Biochemist: The target is the ribosomal silencing factor RsfS from an Armatimonadota bacterium: MTTEEKVSVVLQALDERKAQEIRVLDVSERTQLTDRLIICSGTSNIHIRAVVDRILEMMKERGIKGIRCEGYREARWVLIDFGDVVVHVFDPEERAYYRLEEFWTRAPRPAEASLPASQAG

The starting binder is a nanobody, numbered sequentially along its chain: QVQLQESGGGLVQAGGSLRLSCAASGSISRNSIVGWYRQAPGKLRELVAAIIYVVLELYADSVKGRFTISRDNAKNTVYLQMNSLKAEDTAVYYCNAILRDGGKPREYWGQGTQVTVSS

Folding the sequences together gives this model.
């Protein structure tokens, strides 16, 4: 199954479960770990788990096993690793803080904001 | 409060290797982003490598295949193995961690360590 087919299946699962603020990032030129990041939000821990469950179900139906799933129980930041595709399902407040979109595509932080206050002295 | 301290920087000839270490003063949780940035004079700080949620290792294209990031949770330490160094790798290297501290995410930076690659 190609990377693009995996992305399509994940996007279909996200649509079925009404995941919000869906972003697909091509990171193949930025890392050797994976090729695509899919980042989205759920509105509650129950909704986040339902989104994750549907992704795993649809990928399994197509013979694709998740290599790992982290954070499912807390359902604030869930990571699903399929190898060439990695999915992040966030609580919106958690997503706003980690800012993975900036990190993966263009992640220079302002130099002054990047230093710890105690070390910037 | 977590403090990060880098070590292992210095002067090295092109083609050589260095290993940077970043020691954290406390435990670094699994749901974290830890990594290395670098800043050359007159340039913007750029990502070099990161470990996301202990699962994903990310590398900038300019270092892919030459640098390896790793993490030792028992020692609360993050490493950057730098091989086949080039003059363009000359920069101050900063350790960075984004992790939960006191029930909310917080970002921490080290002071930086100078890496100078002579041709």
């Amino acid at each position: 199954m190609t990377t693009e087919e995996k992305v399509s299946v994940v996007l279909q699962a996200l649509d079925e479960r009404k995941a919000q603020e869906i972003r697909v990032l091509d990171v193949s030129e930025r890392t050797q770990l994976t090729d695509r990041l899919i980042i989205c939000s759920g509105t509650s821990n129950i909704h986040i788990r339902a989104v994750v469950d549907r992704i795993l179900e649809m990928m399994k139906e197509r013979g694709i096993k998740g290599i790992r799933c982290e954070g499912y129980r807390e359902a604030r930041w869930v990571l699903i690793d399929f190898g060439d595709v990695v999915v992040h399902v966030f609580d919106p407040e958690e997503r706003a803080y980690y800012r993975l979109e900036e990190f993966w595509t263009r992640a220079p932080r302002p130099a002054e904001a990047s230093l710890p206050a105690s070390q910037a002295g | 409060q977590v403090q990060l301290q880098e070590s292992g920087g210095g002067l090295v000839q092109a083609g050589g290797s260095l290993r940077l270490s970043c020691a954290a003063s406390g435990s670094i949780s699994r749901n974290s982003i830890v990594g290395w940035y670098r800043q050359a004079p007159g340039k913007l700080r750029e990502l070099v490598a990161a470990i996301i949620y202990v699962v994903l290792e990310l590398y900038a294209d300019s270092v892919k295949g030459r640098f390896t990031i790793s993490r030792d949770n028992a020692k609360n330490t993050v490493y950057l193995q730098m091989n086949s160094l080039k003059a363009e790798d000359t920069a101050v290297y900063y350790c960075n961690a984004i992790l939960r501290d006191g029930g909310k995410p917080r970002e921490y930076w080290g002071q930086g360590t100078q890496v100078t690659v002579s041709s």

Structural biologist: All the structures and changes in binding we discuss are computed, not measured.

Biochemist: What does Pro105→Leu do in the nanobody's CDR3?

Structural biologist: It is predicted to diminish binding. Proline lies against the target's Tyr97 and Tyr98. With leucine, the binder cannot be placed reliably, so there are no new contacts to interpret. The starting sequence remains the working design.

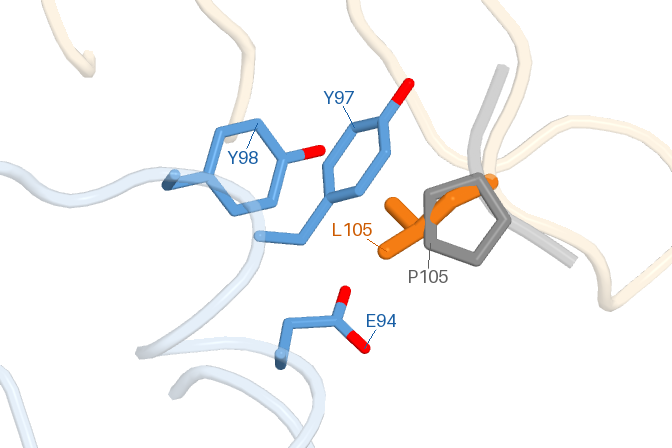
Pro105→Leu beside the target's Glu94, Tyr97 and Tyr98, with the old side chain gray, the new one orange and target residues blue. Throughout, dashed lines are the polar contacts of just the one model drawn; the description keeps to bonds found in a majority of the models.

Biochemist: And Val55→Tyr, in CDR2?

Structural biologist: Computed binding goes up. Both side chains touch Arg68 and Leu79 on the target's strands. The broad ring probably covers the leucine and the arginine's hydrocarbon stem better than valine can. Tyr55 enters the working design.

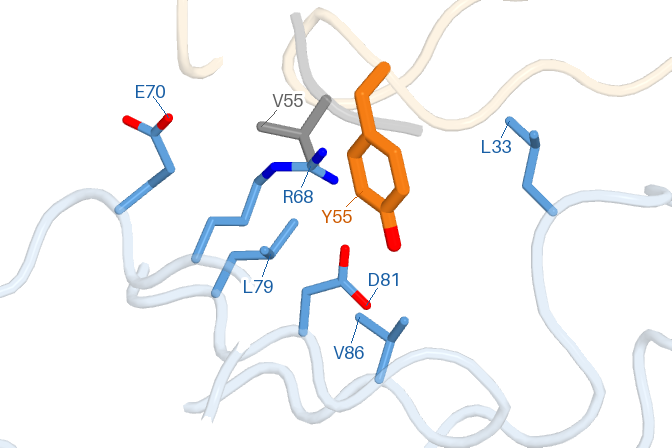
Val55→Tyr among the target's Leu33, Arg68, Glu70, Leu79, Asp81 and Val86.

Biochemist: What about combining Glu57→Thr and Leu58→Val in CDR2 with Pro105→Leu?

Structural biologist: The combination ranks better, and all three are kept. Glu57 has a backbone hydrogen bond to the target's Thr31 and rests against Leu33, whereas threonine only grazes them. Val58 retains leucine's contacts with the target's Phe103 and Trp104 but leaves its Arg30. Leu105 keeps proline's target partners, Glu94, Tyr97 and Tyr98, and adds Glu93.

The binder's Arg100 also gains a salt bridge to that Glu93. No single substitution can take the credit, and since Leu105 alone ranks worse in the starting sequence, its effect may depend on context.

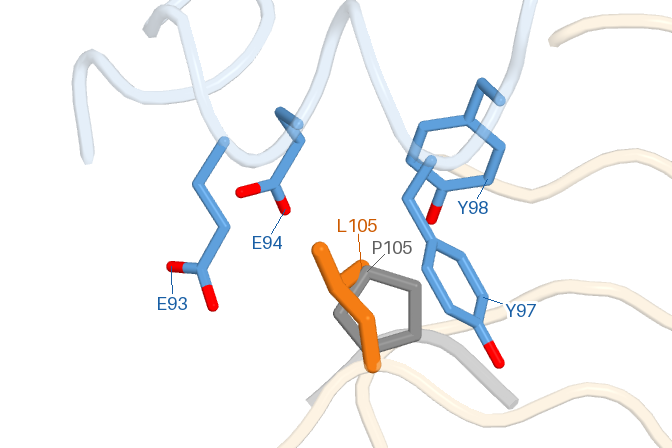
Pro105→Leu with the target's Glu93, Glu94, Tyr97 and Tyr98.

Biochemist: How does Leu99→Met fare in CDR3?

Structural biologist: It is expected to help, and it joins the working design. Either residue merely brushes the target's Tyr98, so direct contacts don't explain the gain. Elsewhere, the binder's Leu56 picks up the target's Leu37 and Trp104, while the binder's Arg45 loses the target's Ala111. The effect may be indirect.

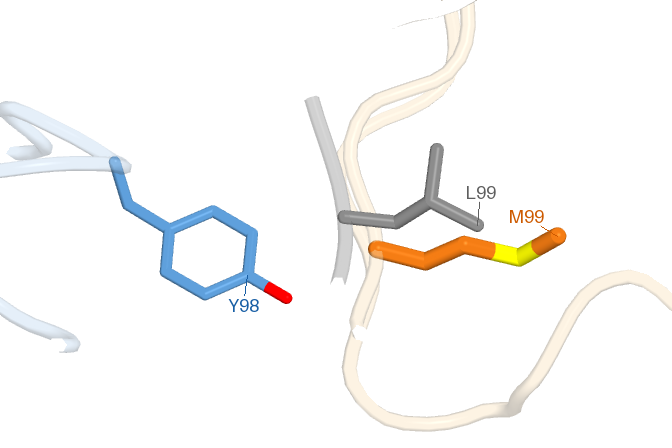
Leu99→Met near the target's Tyr98.

Biochemist: What happens with Tyr55→Val?

Structural biologist: Computed binding drops sharply. In the working design, tyrosine now spans the target's Arg68, Leu79 and Asp81, while valine reaches only Leu79. Both directions of this swap suggest that the patch favors a large side chain able to cover hydrophobic and charged neighbors together. Tyr55 stays.

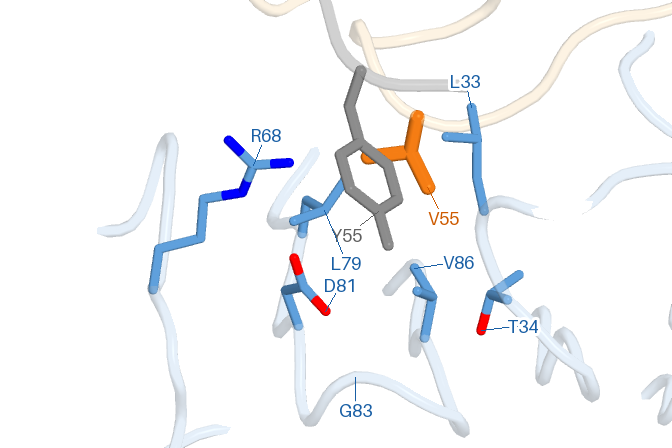
Tyr55→Val amid the target's Leu33, Thr34, Arg68, Leu79, Asp81, Gly83 and Val86.

Biochemist: And Ser29→Pro, in CDR1?

Structural biologist: That is predicted to boost binding, so we carry it forward. Neither residue makes lasting contact with the target, though the binder's Arg45 regains the target's Ala111. Proline restricts the backbone and might steady CDR1 in a useful shape, but the contacts cannot establish that.

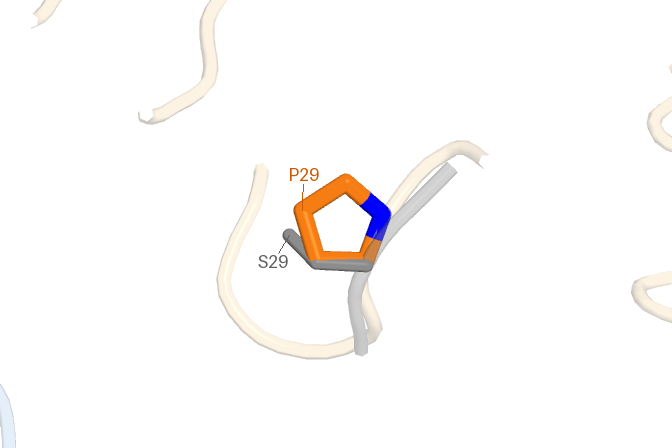
Ser29→Pro, with no target residue close enough to be drawn.

Biochemist: What does Tyr53→Met do in CDR2?

Structural biologist: The design ranks worse. Tyrosine lies against the target's Glu70, Trp77 and Leu79 and hydrogen-bonds to the backbone of Glu70 and Trp77. Methionine touches the same residues without those bonds. Losing both the flat ring and its polar anchoring probably contributes, so tyrosine is retained.

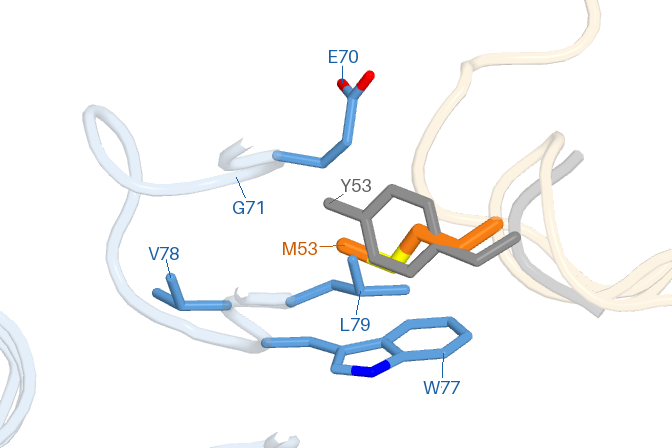
Tyr53→Met with the target's Glu70, Gly71, Trp77, Val78 and Leu79.

Biochemist: What about its neighbor, Val54→Gly?

Structural biologist: This one is expected to help, and the working design takes it. Position 54 has no persistent target contact either way. Around it, the binder's Tyr55 switches its hydrogen bond from the target's Glu70 to Asp81, and the binder's Arg30 settles against Glu70, although it also nears the like-charged target Arg68. Glycine allows backbone angles that valine resists, which may let CDR2 seat more comfortably.

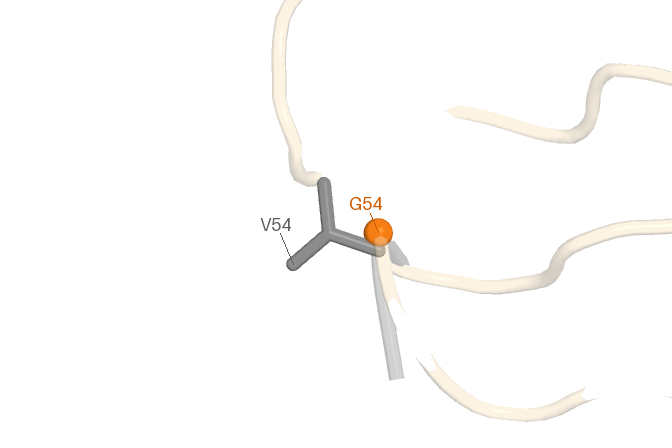
Val54→Gly, with no target residue near enough to show.

Biochemist: How does Tyr53→Arg compare?

Structural biologist: It is predicted to diminish binding greatly. Arginine preserves the hydrogen bonds to the target's Glu70 and Trp77 backbone, and still touches Trp77 and Leu79, but no longer nestles against Glu70. The binder's Tyr55 also loses its bond to the target's Asp81. Taken with methionine, this suggests that neither hydrophobic contact nor hydrogen bonding can replace the ring's overall fit. We keep Tyr53.

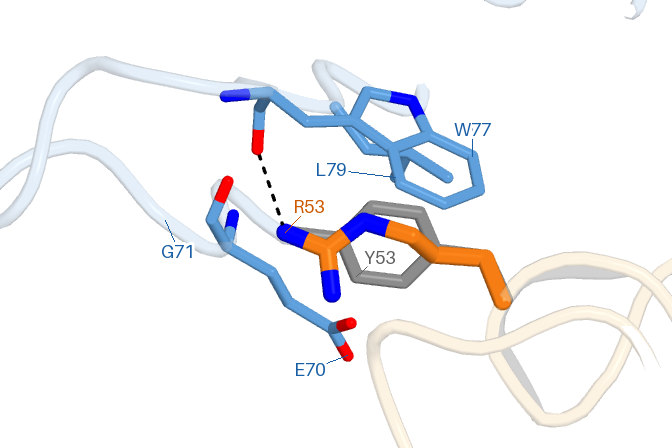
Tyr53→Arg beside the target's Glu70, Gly71, Trp77 and Leu79.

Biochemist: And Val58→Leu, which restores the starting residue?

Structural biologist: Computed binding is essentially unchanged. Both side chains sit against the target's Phe103 and Trp104, an aromatic surface that apparently accepts either. That hints that Leu58→Val was not what drove the earlier combination, though the background has since changed. Val58 remains.

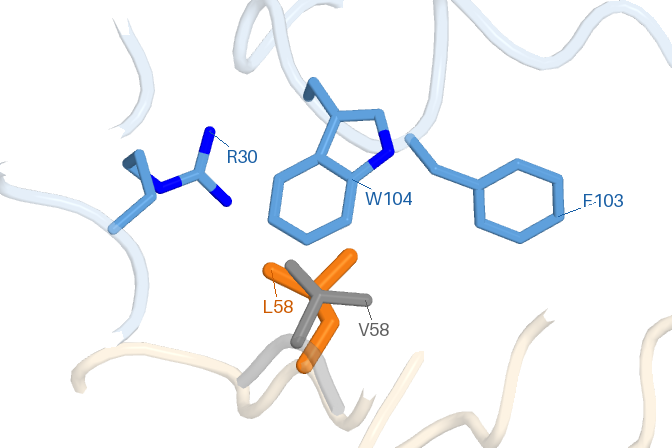
Val58→Leu near the target's Arg30, Phe103 and Trp104.

Biochemist: What comes of Ser32→Ile in CDR1?

Structural biologist: It is expected to hurt substantially. Serine only skims the target's Trp77 and Tyr98, while isoleucine presses against Trp77. Meanwhile, the binder's Arg30 and Tyr53 each lose an interaction with the target's Glu70, and the binder's Arg100 loses its salt bridge to the target's Glu93. The extra bulk may shift the surrounding loops, so serine stays.

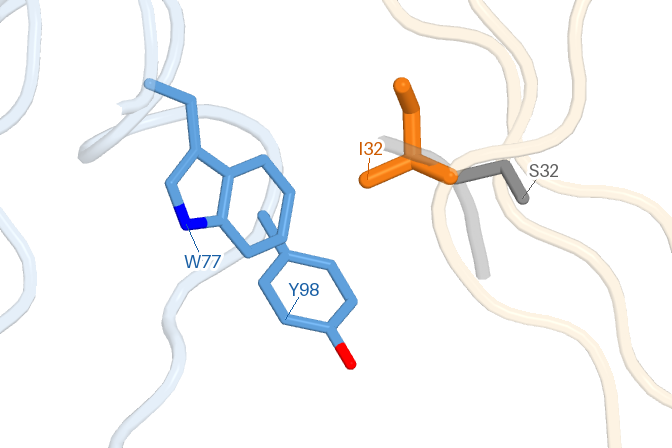
Ser32→Ile with the target's Trp77 and Tyr98.

Biochemist: What about Ile52→Met and Tyr53→Asn in CDR2, together with Arg100→Gln in CDR3?

Structural biologist: Computed binding goes down. Ile52 touches the target's Trp77, Leu100, Phe103 and Trp104, and methionine misses Trp77. Asn53 keeps the target's Trp77 and Leu79 but gives up Glu70 and tyrosine's backbone bonds. Gln100 removes a like-charge approach to the target's Arg76, yet trades salt bridges with its Glu93 and Glu94 for a hydrogen bond to Glu94. Any of these could contribute, and none of the substitutions is adopted.

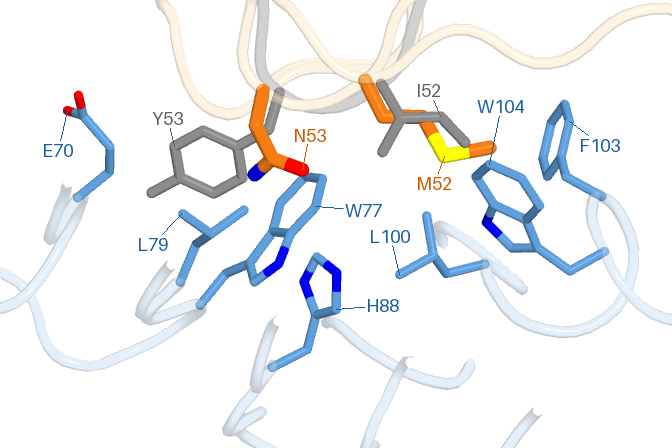
Ile52→Met and Tyr53→Asn among the target's Glu70, Trp77, Leu79, His88, Leu100, Phe103 and Trp104.

Biochemist: And Ser32→Tyr?

Structural biologist: It ranks far worse, leaving the working design as it is. The ring makes only glancing contact with the target's Trp77 and loses serine's light touch on Tyr98. As with isoleucine, the binder's Arg30 no longer lies snugly against the target's Glu70. Both results suggest that position 32 needs to be small.

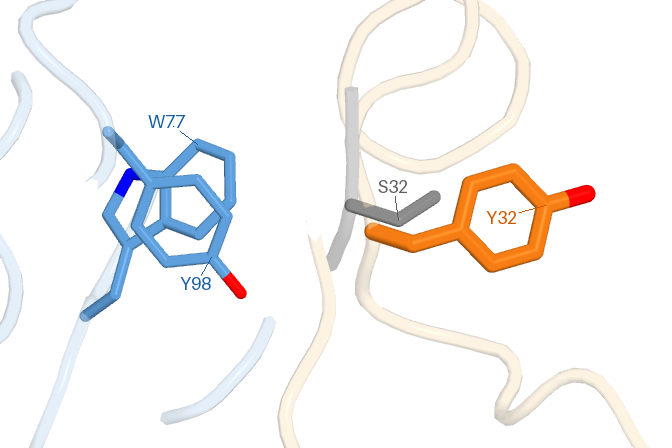
Ser32→Tyr near the target's Trp77 and Tyr98.

Biochemist: How do Val34→Thr in CDR1 and Tyr55→Glu and Val58→Tyr in CDR2 do together?

Structural biologist: They are predicted to diminish binding severely, and all are dropped. Position 34 has no stable target contact before or after, and Tyr58 meets the target's Phe103 and Trp104 just as valine does. Glu55 forms a salt bridge with the target's Arg68, but abandons Leu79 and replaces the hydrogen bond to Asp81 with negative charge near both Asp81 and Glu70. That repulsion is a plausible cause, though this design cannot isolate it.

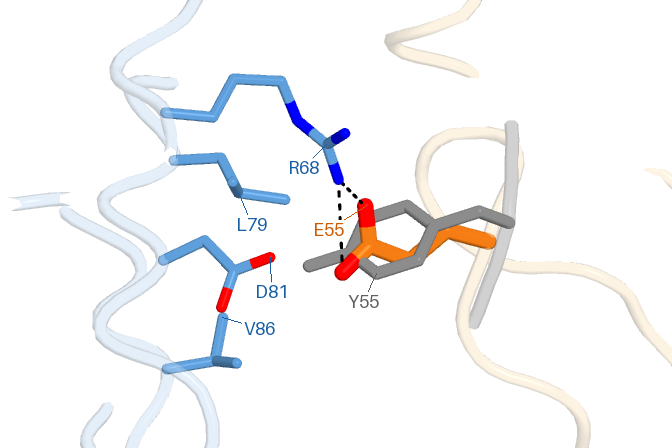
Tyr55→Glu with the target's Arg68, Leu79, Asp81 and Val86.

Biochemist: What does Glu107→Asp do in CDR3?

Structural biologist: The design ranks about the same, so Glu107 stays. Both residues make a backbone hydrogen bond to the target's Tyr97. The shorter aspartate loses the salt bridge to the target's Arg109 but leans against Tyr97. Either that compensates, or the salt bridge contributes little.

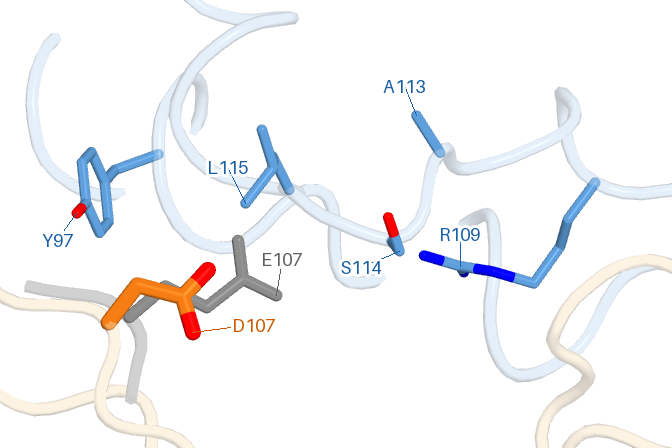
Glu107→Asp beside the target's Tyr97, Arg109, Ala113, Ser114 and Leu115.

Biochemist: And Ile52→Leu?

Structural biologist: It is expected to hurt, and isoleucine is retained. Leucine keeps the target's Leu100, Phe103 and Trp104 but, like methionine, misses Trp77. The binder's Ile33 loses that tryptophan too. Leucine and isoleucine are isomers, so shape probably matters here, with branching near the backbone fitting this hydrophobic cluster better.

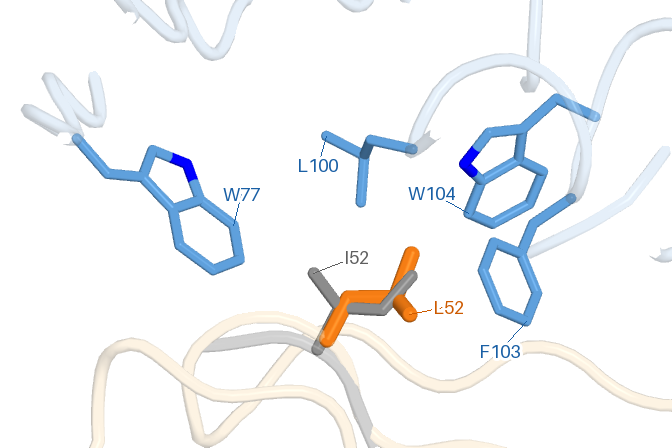
Ile52→Leu among the target's Trp77, Leu100, Phe103 and Trp104.

Biochemist: Which design is best overall?

Structural biologist: The working design, carrying Ser29→Pro, Val54→Gly, Val55→Tyr, Glu57→Thr, Leu58→Val, Leu99→Met and Pro105→Leu. It ranks far better than the start, and its interface is predicted with confidence. Its sequence is: QVQLQESGGGLVQAGGSLRLSCAASGSIPRNSIVGWYRQAPGKLRELVAAIIYGYLTVYADSVKGRFTISRDNAKNTVYLQMNSLKAEDTAVYYCNAIMRDGGKLREYWGQGTQVTVSS

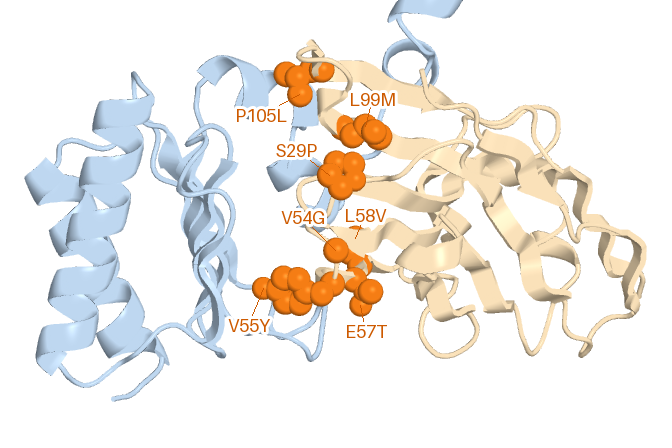
The whole final complex, with the target pale blue, the binder pale orange and side chains that differ from the start as orange spheres.

Biochemist: So what does this target want from a binder?

Structural biologist: The predictions favor a hydrophobic center with polar contacts around it. The binder's Ile33, Leu47, Ala50, Ile52 and Val58 gather around the target's Phe103, with Ile52 also reaching Trp77 and Trp104. Isoleucine is preferred at 52, while 58 accepts valine or leucine. Tyrosines at binder positions 53 and 55 suit the target's strands, covering Leu79 while offering hydrogen bonds.

In CDR3, Ile98 and Leu105 cover the target's Tyr97 and Tyr98, and Arg100 pairs with the target's Glu93 and Glu94, although their individual worth is unsettled. Either acidic residue serves at 107. With little or no direct contact, Pro29, Gly54 and Met99 are also favored, perhaps for how they shape the binder's loops.

The predictions argue against bulk at binder position 32, replacing Tyr53, and shrinking Tyr55 or, less certainly, making it acidic. A new contact or salt bridge is no guarantee of better computed binding when the fit around it suffers.